Researcher: The target is a MoaD/ThiS family protein from Chloroflexota, possibly a single domain of it, and we start from a 71-residue minibinder.

Target sequence: MRLHFGGHLSWYDPQKRSHLEIQLARPMQLIELLQELGVPIAEIAVAAVNGQAIALEDARVSNDDRVELYPPVGGGE

Starting binder: DESEEEEVRYFEDLYEKIKRLIQRNKKLSKKLKRRLIRFFEEDLEYFRRNRDEDIFRELEELFEVFYRIFA

Co-folded model of the target and the binder:
Amino acid sequence: MRLHFGGHLSWYDPQKRSHLEIQLARPMQLIELLQELGVPIAEIAVAAVNGQAIALEDARVSNDDRVELYPPVGGGE
Amino acid sequence: DESEEEEVRYFEDLYEKIKRLIQRNKKLSKKLKRRLIRFFEEDLEYFRRNRDEDIFRELEELFEVFYRIFA
């Protein structure tokens, strides 16, 4: 799975990467993956899977997916 | 400053285009549409209050990406 951290989201990655390649054993909910990665759910304003905007709570992802995440400009208030 | 006014008008025009794209998108729920529109309004208001180069670039990237996503 290809994951893109937009804006300042890469700061939550220990290596500060904006583009990650993640191997998933099975399809999973994006929220579960973000919790494993240490990314606060409140920091996600927009999620897109394969170029399609989707509510974060509805997103399930697999190894073939491209995922983009974007925060609010002013940070997570 | 005339340059700052042009920057605000630029983003206001982009916001209106993105808002229309969100509203017309048949794949988005009404709840998600309202949530997204509110996020864009808040980001634009943040830019109006906090004018600097890094915020300009971040907002420009955000709006260009969202214009593509919601088309």

Where does the binder sit?

Modeller: Its second and third helices cover the target's strand residues Ala45, Val46 and Tyr70 and the loops around Ala53 and Val73, with salt bridges to target Glu57 and Glu68. All structures and binding effects here are computed predictions, not laboratory measurements.

Researcher: What does the binder variant p.Leu32Tyr + p.Glu58Leu do?

Modeller: It scores below the start. In helix 2, Tyr32 keeps leucine's packing on target Ile54 and Ala55 and adds a hydrogen bond to the Ile54 backbone. In helix 3, Leu58 still meets target Val73. Binder Lys27 loses target Gln52, but neither mutation can be singled out.

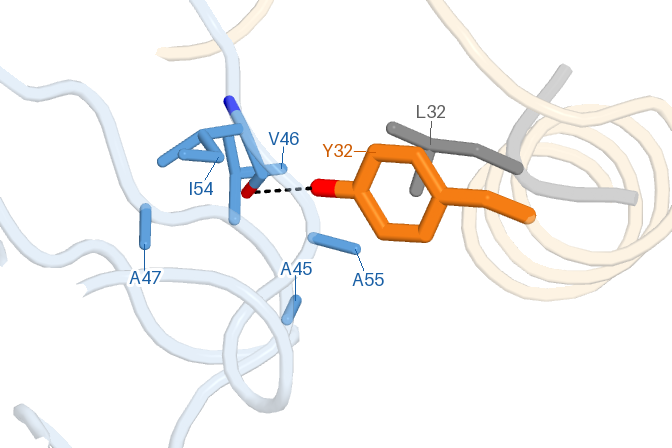
p.Leu32Tyr beside target Ile54 and Ala55, with the old side chain gray, the new one orange and target residues blue. Only one of the repeated predictions is pictured each time, with dashes for its possible hydrogen bonds; the text follows the consensus of the predictions, so the two can differ.

Researcher: And p.Phe40Leu + p.Val65Ala?

Modeller: This pair is predicted to stabilize the complex and becomes the running best. Position 40 has no steady target contact either way, while Ala65 rests on target Tyr70 as valine does. Binder Glu58 now packs on target Gly7, and binder Glu61 hydrogen-bonds to that glycine's backbone. Perhaps the smaller alanine lets helix 3 settle closer.

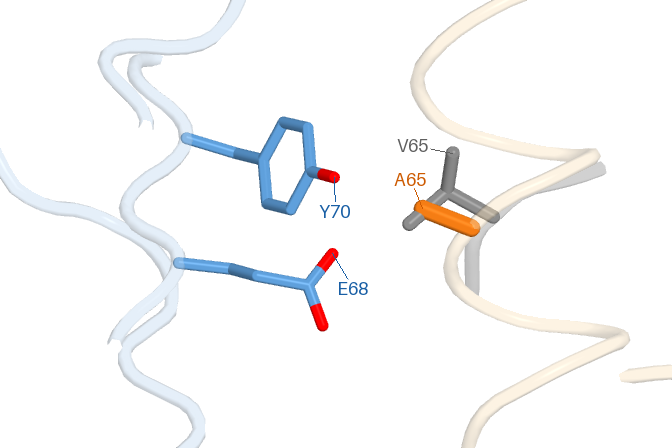
p.Val65Ala near target Glu68 and Tyr70.

Researcher: How about p.Lys31Arg + p.Tyr46Thr?

Modeller: It scores level with the running best, which stays. Neither residue at 31 holds the target. Binder Tyr46 lies on target Val73 and Gly74, whereas the shorter threonine only grazes Val73, so that ring may be dispensable.

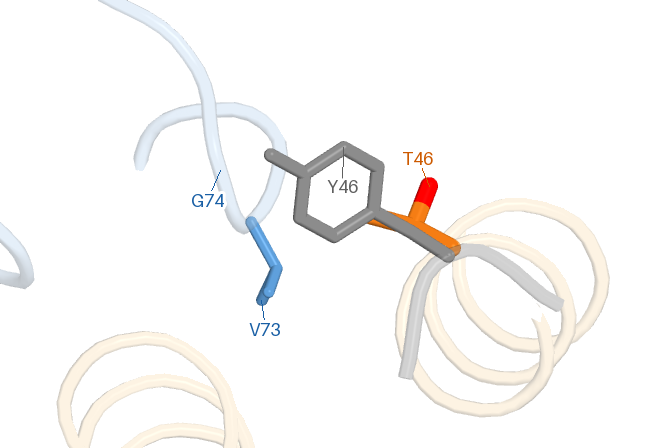
p.Tyr46Thr by target Val73 and Gly74.

Researcher: What happens with p.Leu28Phe + p.Ala65Gly?

Modeller: The prediction is a destabilized complex. Loop residue Phe28 extends leucine's contact with target Ala53 to Ile54, but binder Leu32 loses Ile54. Gly65 hardly reaches target Tyr70. Removing alanine's methyl group may cost both packing and helix stability.

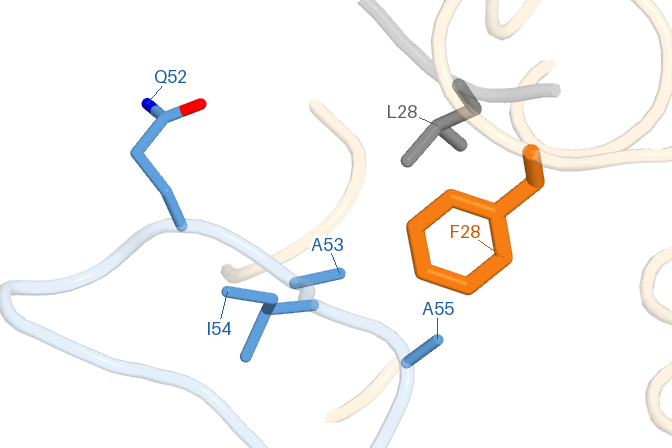
p.Leu28Phe alongside target Gln52, Ala53, Ile54 and Ala55.

Researcher: Take p.Phe39His + p.Glu58Lys + p.Glu61Asp + p.Arg68Tyr.

Modeller: That scores far below the running best. His39 retains phenylalanine's contact with target Ala45. Lys58 keeps target Val73 but gives up the Gly7 packing and a hydrogen bond to His8. The shorter Asp61 misses the Gly7 backbone, and uncharged Tyr68 forfeits the salt bridge to target Glu68. These polar losses probably add up.

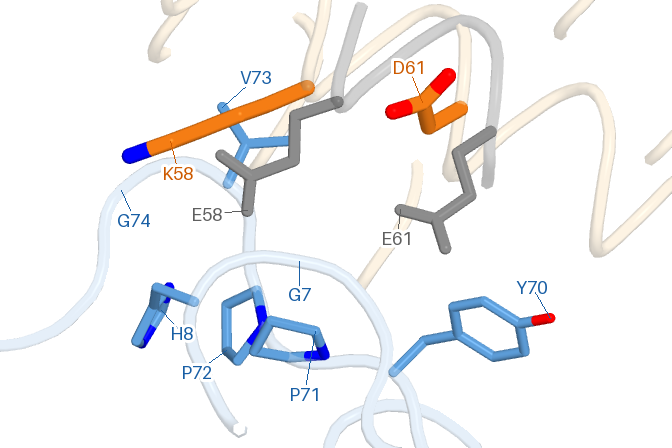
p.Glu58Lys + p.Glu61Asp near target Gly7, His8 and Val73.

Researcher: What about p.Ile22Thr + p.Asp43Ser?

Modeller: Together they are predicted to destabilize the complex. Position 22, in helix 1, has no steady target contact before or after. Binder Asp43 packs on target Pro72 and Val73 and hydrogen-bonds to the Val73 backbone. Serine keeps only the Val73 packing, plausibly because it is too short.

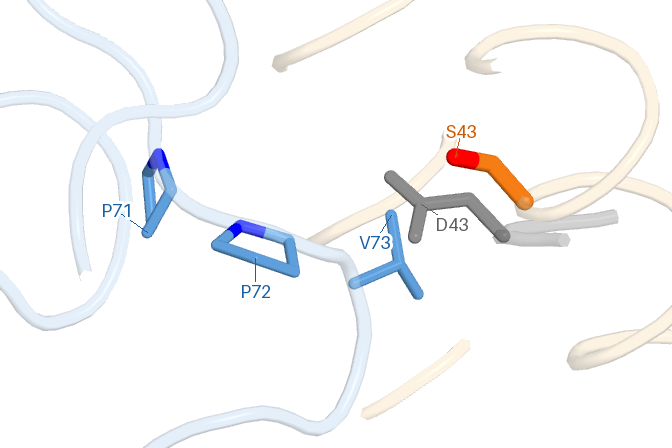
p.Asp43Ser against target Pro71, Pro72 and Val73.

Researcher: And p.Asp43Tyr + p.Glu58Trp?

Modeller: Predicted destabilization is large. Tyr43 trades the hydrogen bond to target Val73 for bonds to the Pro71 and Pro72 backbone. Trp58 spreads over target Gly6, Gly7, Tyr70 and Pro71, but drops His8 and Val73, and binder Glu61 loses its Gly7 bond. Broader contact apparently cannot replace what the acidic side chains provide.

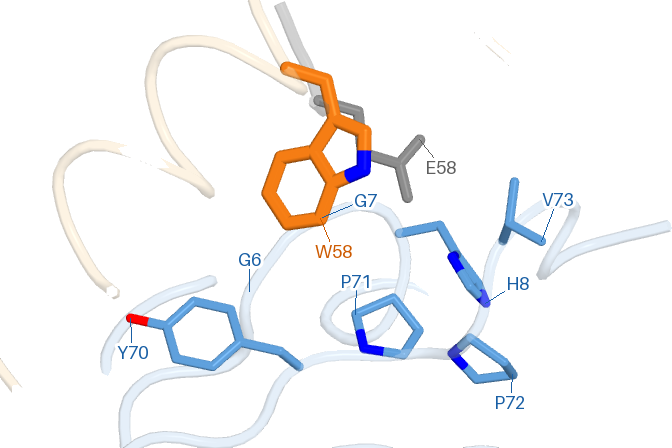
p.Glu58Trp among target Gly6, Gly7, His8, Tyr70 and Pro71.

Researcher: How does p.Asp1His + p.Glu7Lys + p.Lys31Arg + p.Glu64Ala fare?

Modeller: It scores above the running best and replaces it. None of these binder positions touches the target steadily, before or after, so contacts don't explain the gain. Removing acidic side chains might suit a target that is itself net negative.

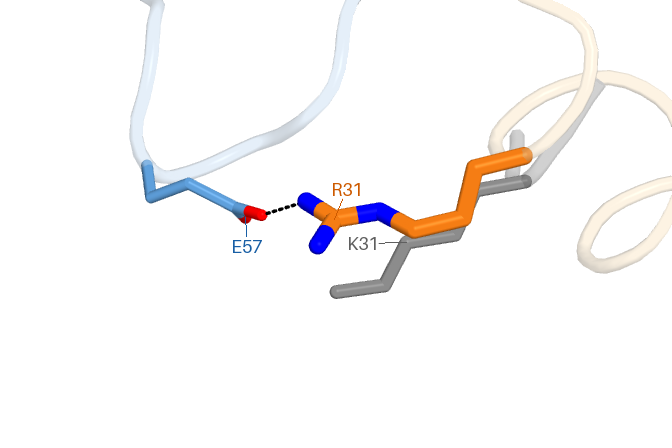
p.Lys31Arg with target Glu57.

Researcher: What comes of p.Lys27Arg + p.Ala65Val?

Modeller: The variant scores far below the running best. Arg27 meets target Gln52 as lysine does, and Val65 still sits on target Tyr70. However, binder Glu58 and Glu61 both lose target Gly7, reversing what they gain when alanine comes in. That suggests a branched side chain at 65 props the helix away.

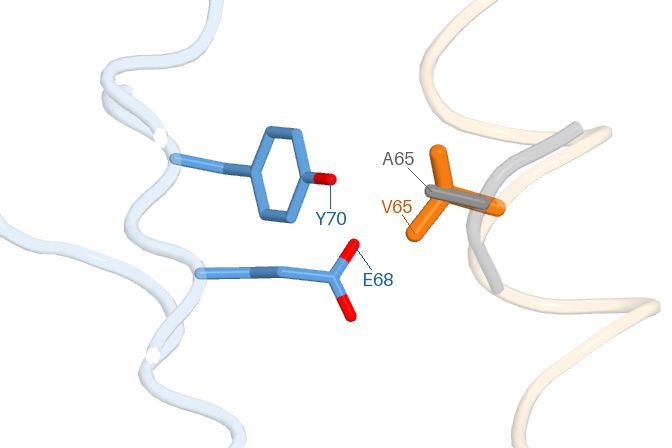
p.Ala65Val next to target Glu68 and Tyr70.

Researcher: And p.Leu32His + p.Ala65Ile?

Modeller: This also scores far below, and no reliable binding arrangement emerges, so new contacts cannot be described. Histidine puts a polar ring where leucine covers target Ile54 and Ala55, and isoleucine adds bulk where alanine meets target Tyr70. Either could be responsible.

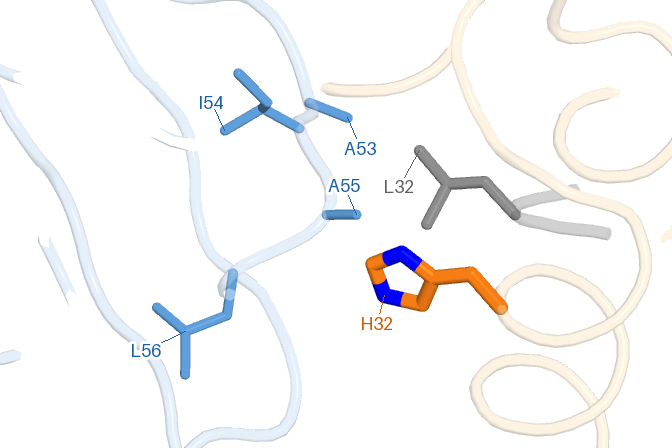
p.Leu32His with target Ala53, Ile54, Ala55 and Leu56.

Researcher: What does p.Asn50Arg do alone?

Modeller: Predicted stability is essentially unchanged, so the running best stays. Neither side chain at this binder loop position engages the target, and contacts gained and lost elsewhere seem to balance.

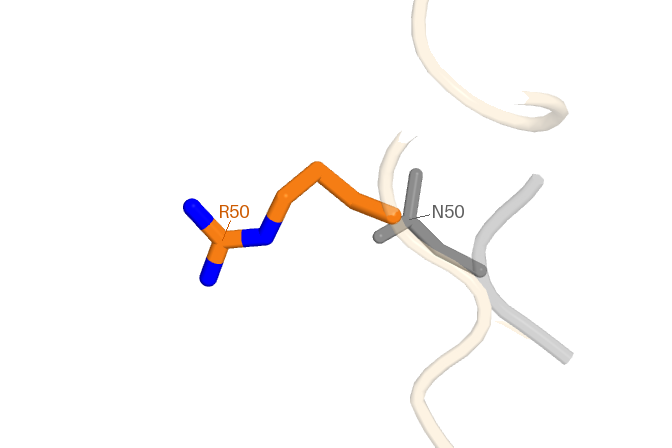
p.Asn50Arg, with no target residue close enough to draw.

Researcher: Consider p.Arg31Gln + p.Phe39Trp.

Modeller: It is predicted to destabilize the complex. Position 31 still has no steady partner, and Trp39 covers the same target residues as phenylalanine: Ala45, Val46, Pro71 and Pro72. Binder Leu36 loses target Val46, and binder Tyr46 loses target Val73. The larger ring may crowd helix 2, though the lost charge at 31 could also matter.

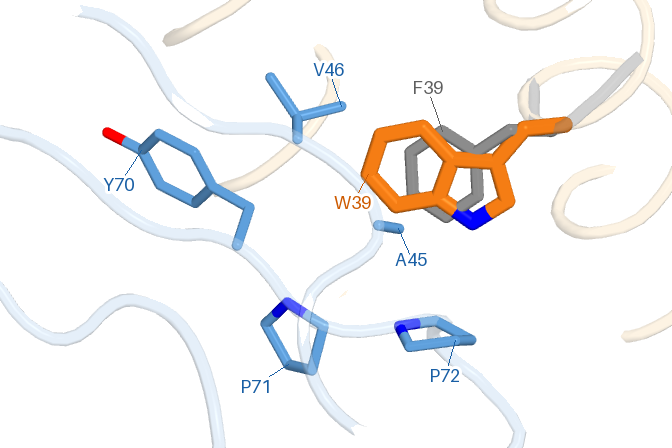
p.Phe39Trp over target Ala45, Val46, Pro71 and Pro72.

Researcher: How about p.Lys17Glu + p.Leu62Val?

Modeller: This scores above the running best and is carried forward. Position 17, in helix 1, holds no target residue either way. Leu62 packs on target Tyr70, while valine only brushes Tyr70 and Gly7. Binder Phe66 gains target Tyr70, and binder Glu58 packs on target His8 instead of Val73. Less bulk may let these neighbours move in.

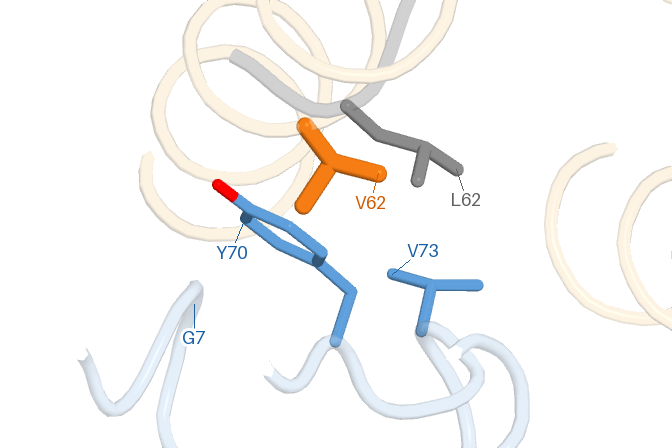
p.Leu62Val near target Gly7, Tyr70 and Val73.

Researcher: And p.Phe66Met?

Modeller: Methionine is predicted to stabilize the complex, giving a new running best, and as a lone mutation it earns the credit. It touches target Val46 and Tyr70 just as phenylalanine does. Binder Leu36, Glu58 and Val62 now pack on target Val46, Val73 and Tyr70 respectively, although binder Ile69 loses target Ala48 and Ala53. A flexible chain probably fits this hydrophobic patch better than a rigid ring.

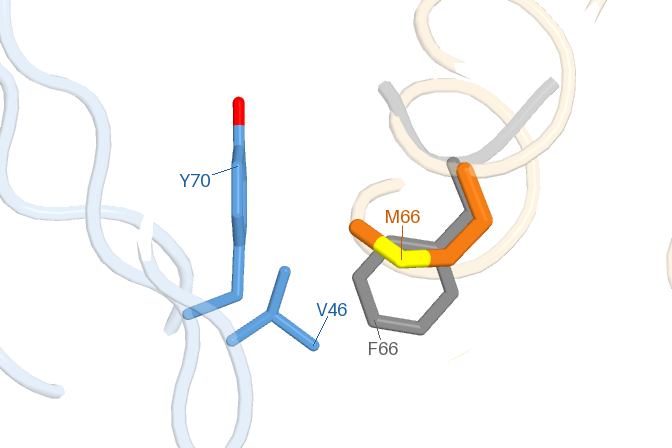
p.Phe66Met against target Val46 and Tyr70.

Researcher: What about p.Asp43Ser + p.Glu60Ala?

Modeller: The pair scores below the running best. Position 60 makes no steady target contact in either form. Ser43 again loses target Pro72 and the Val73 backbone bond, and binder Glu58 stops packing on target Gly7 and His8. The same setback with a different partner mutation points toward serine.

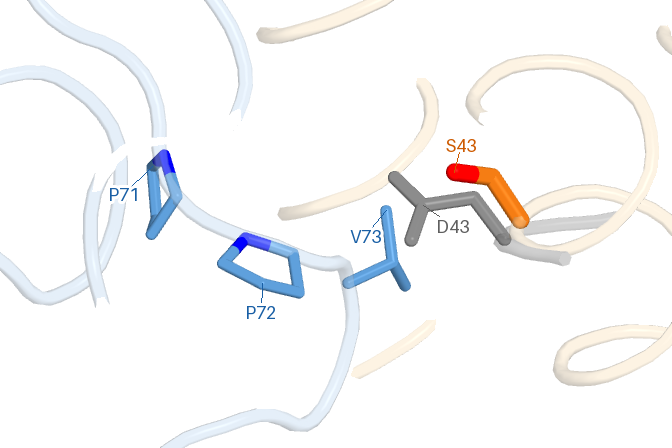
p.Asp43Ser beside target Pro71, Pro72 and Val73.

Researcher: And p.Asp43Trp + p.Ile55Gln + p.Leu59Ile + p.Arg68Asn?

Modeller: A destabilized complex is predicted. Trp43 hydrogen-bonds to the backbone of target Pro71 in place of Val73. Gln55 gives up isoleucine's faint touch on target Val73 and Gly74, and Ile59 loses leucine's Val73 packing. Short, neutral Asn68 keeps neither the salt bridge to target Glu68 nor the hydrogen bond to Tyr70. Any of these losses could contribute.

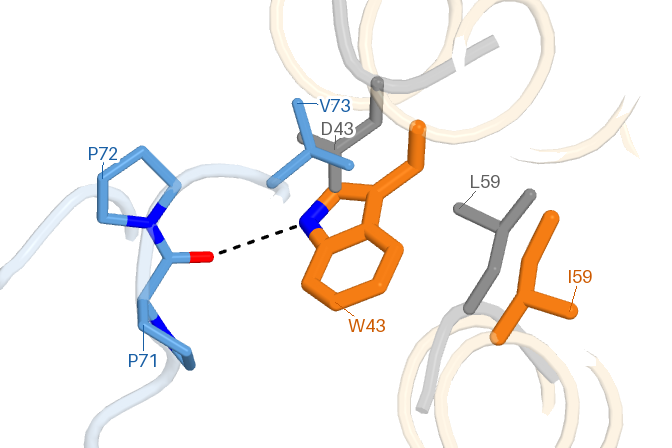
p.Asp43Trp + p.Leu59Ile around target Pro71, Pro72 and Val73.

Researcher: Which design is best overall?

Modeller: The one carrying p.Asp1His + p.Glu7Lys + p.Lys17Glu + p.Lys31Arg + p.Phe40Leu + p.Leu62Val + p.Glu64Ala + p.Val65Ala + p.Phe66Met. It scores far above the start, with a confidently predicted interface.

Final binder: HESEEEKVRYFEDLYEEIKRLIQRNKKLSKRLKRRLIRFLEEDLEYFRRNRDEDIFRELEEVFAAMYRIFA

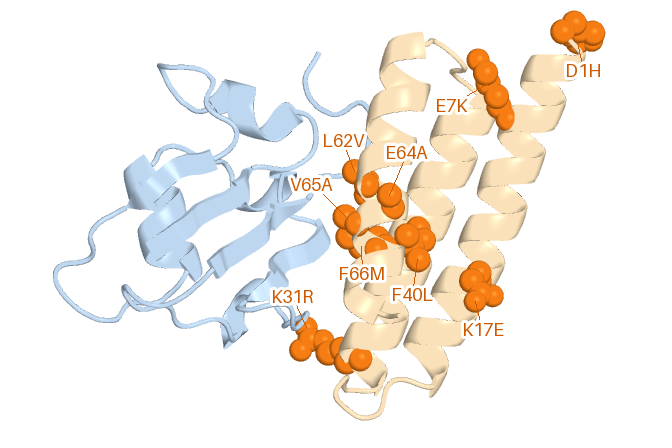
The whole final complex, with the target pale blue, the binder pale orange and side chains that differ from the start as orange spheres.

Researcher: So what does this target want from a binder?

Modeller: The predictions favor compact or flexible hydrophobic side chains over target Tyr70: binder Val62, Ala65 and Met66, with methionine also reaching target Val46. The best design rounds out that packing with Leu32 on target Ile54 and Ala55, Leu36 and Phe39 on target Val46, and Leu59 on target Val73.

Around this, they favor well-placed charged side chains: binder Asp43 bonding to the target's Val73 backbone, Glu58 to its His8, Glu61 to its Gly7 backbone, and Arg68 pairing with its Glu68. Binder Arg35 also pairs with target Glu57, though no variant tests it.

They disfavor glycine or branched residues at binder position 65, replacing the acids at 43 and 58, and larger aromatics at 28, 32 or 39. Those warnings all come from combined mutations, so they remain inferences, but close fit appears to matter more here than added bulk.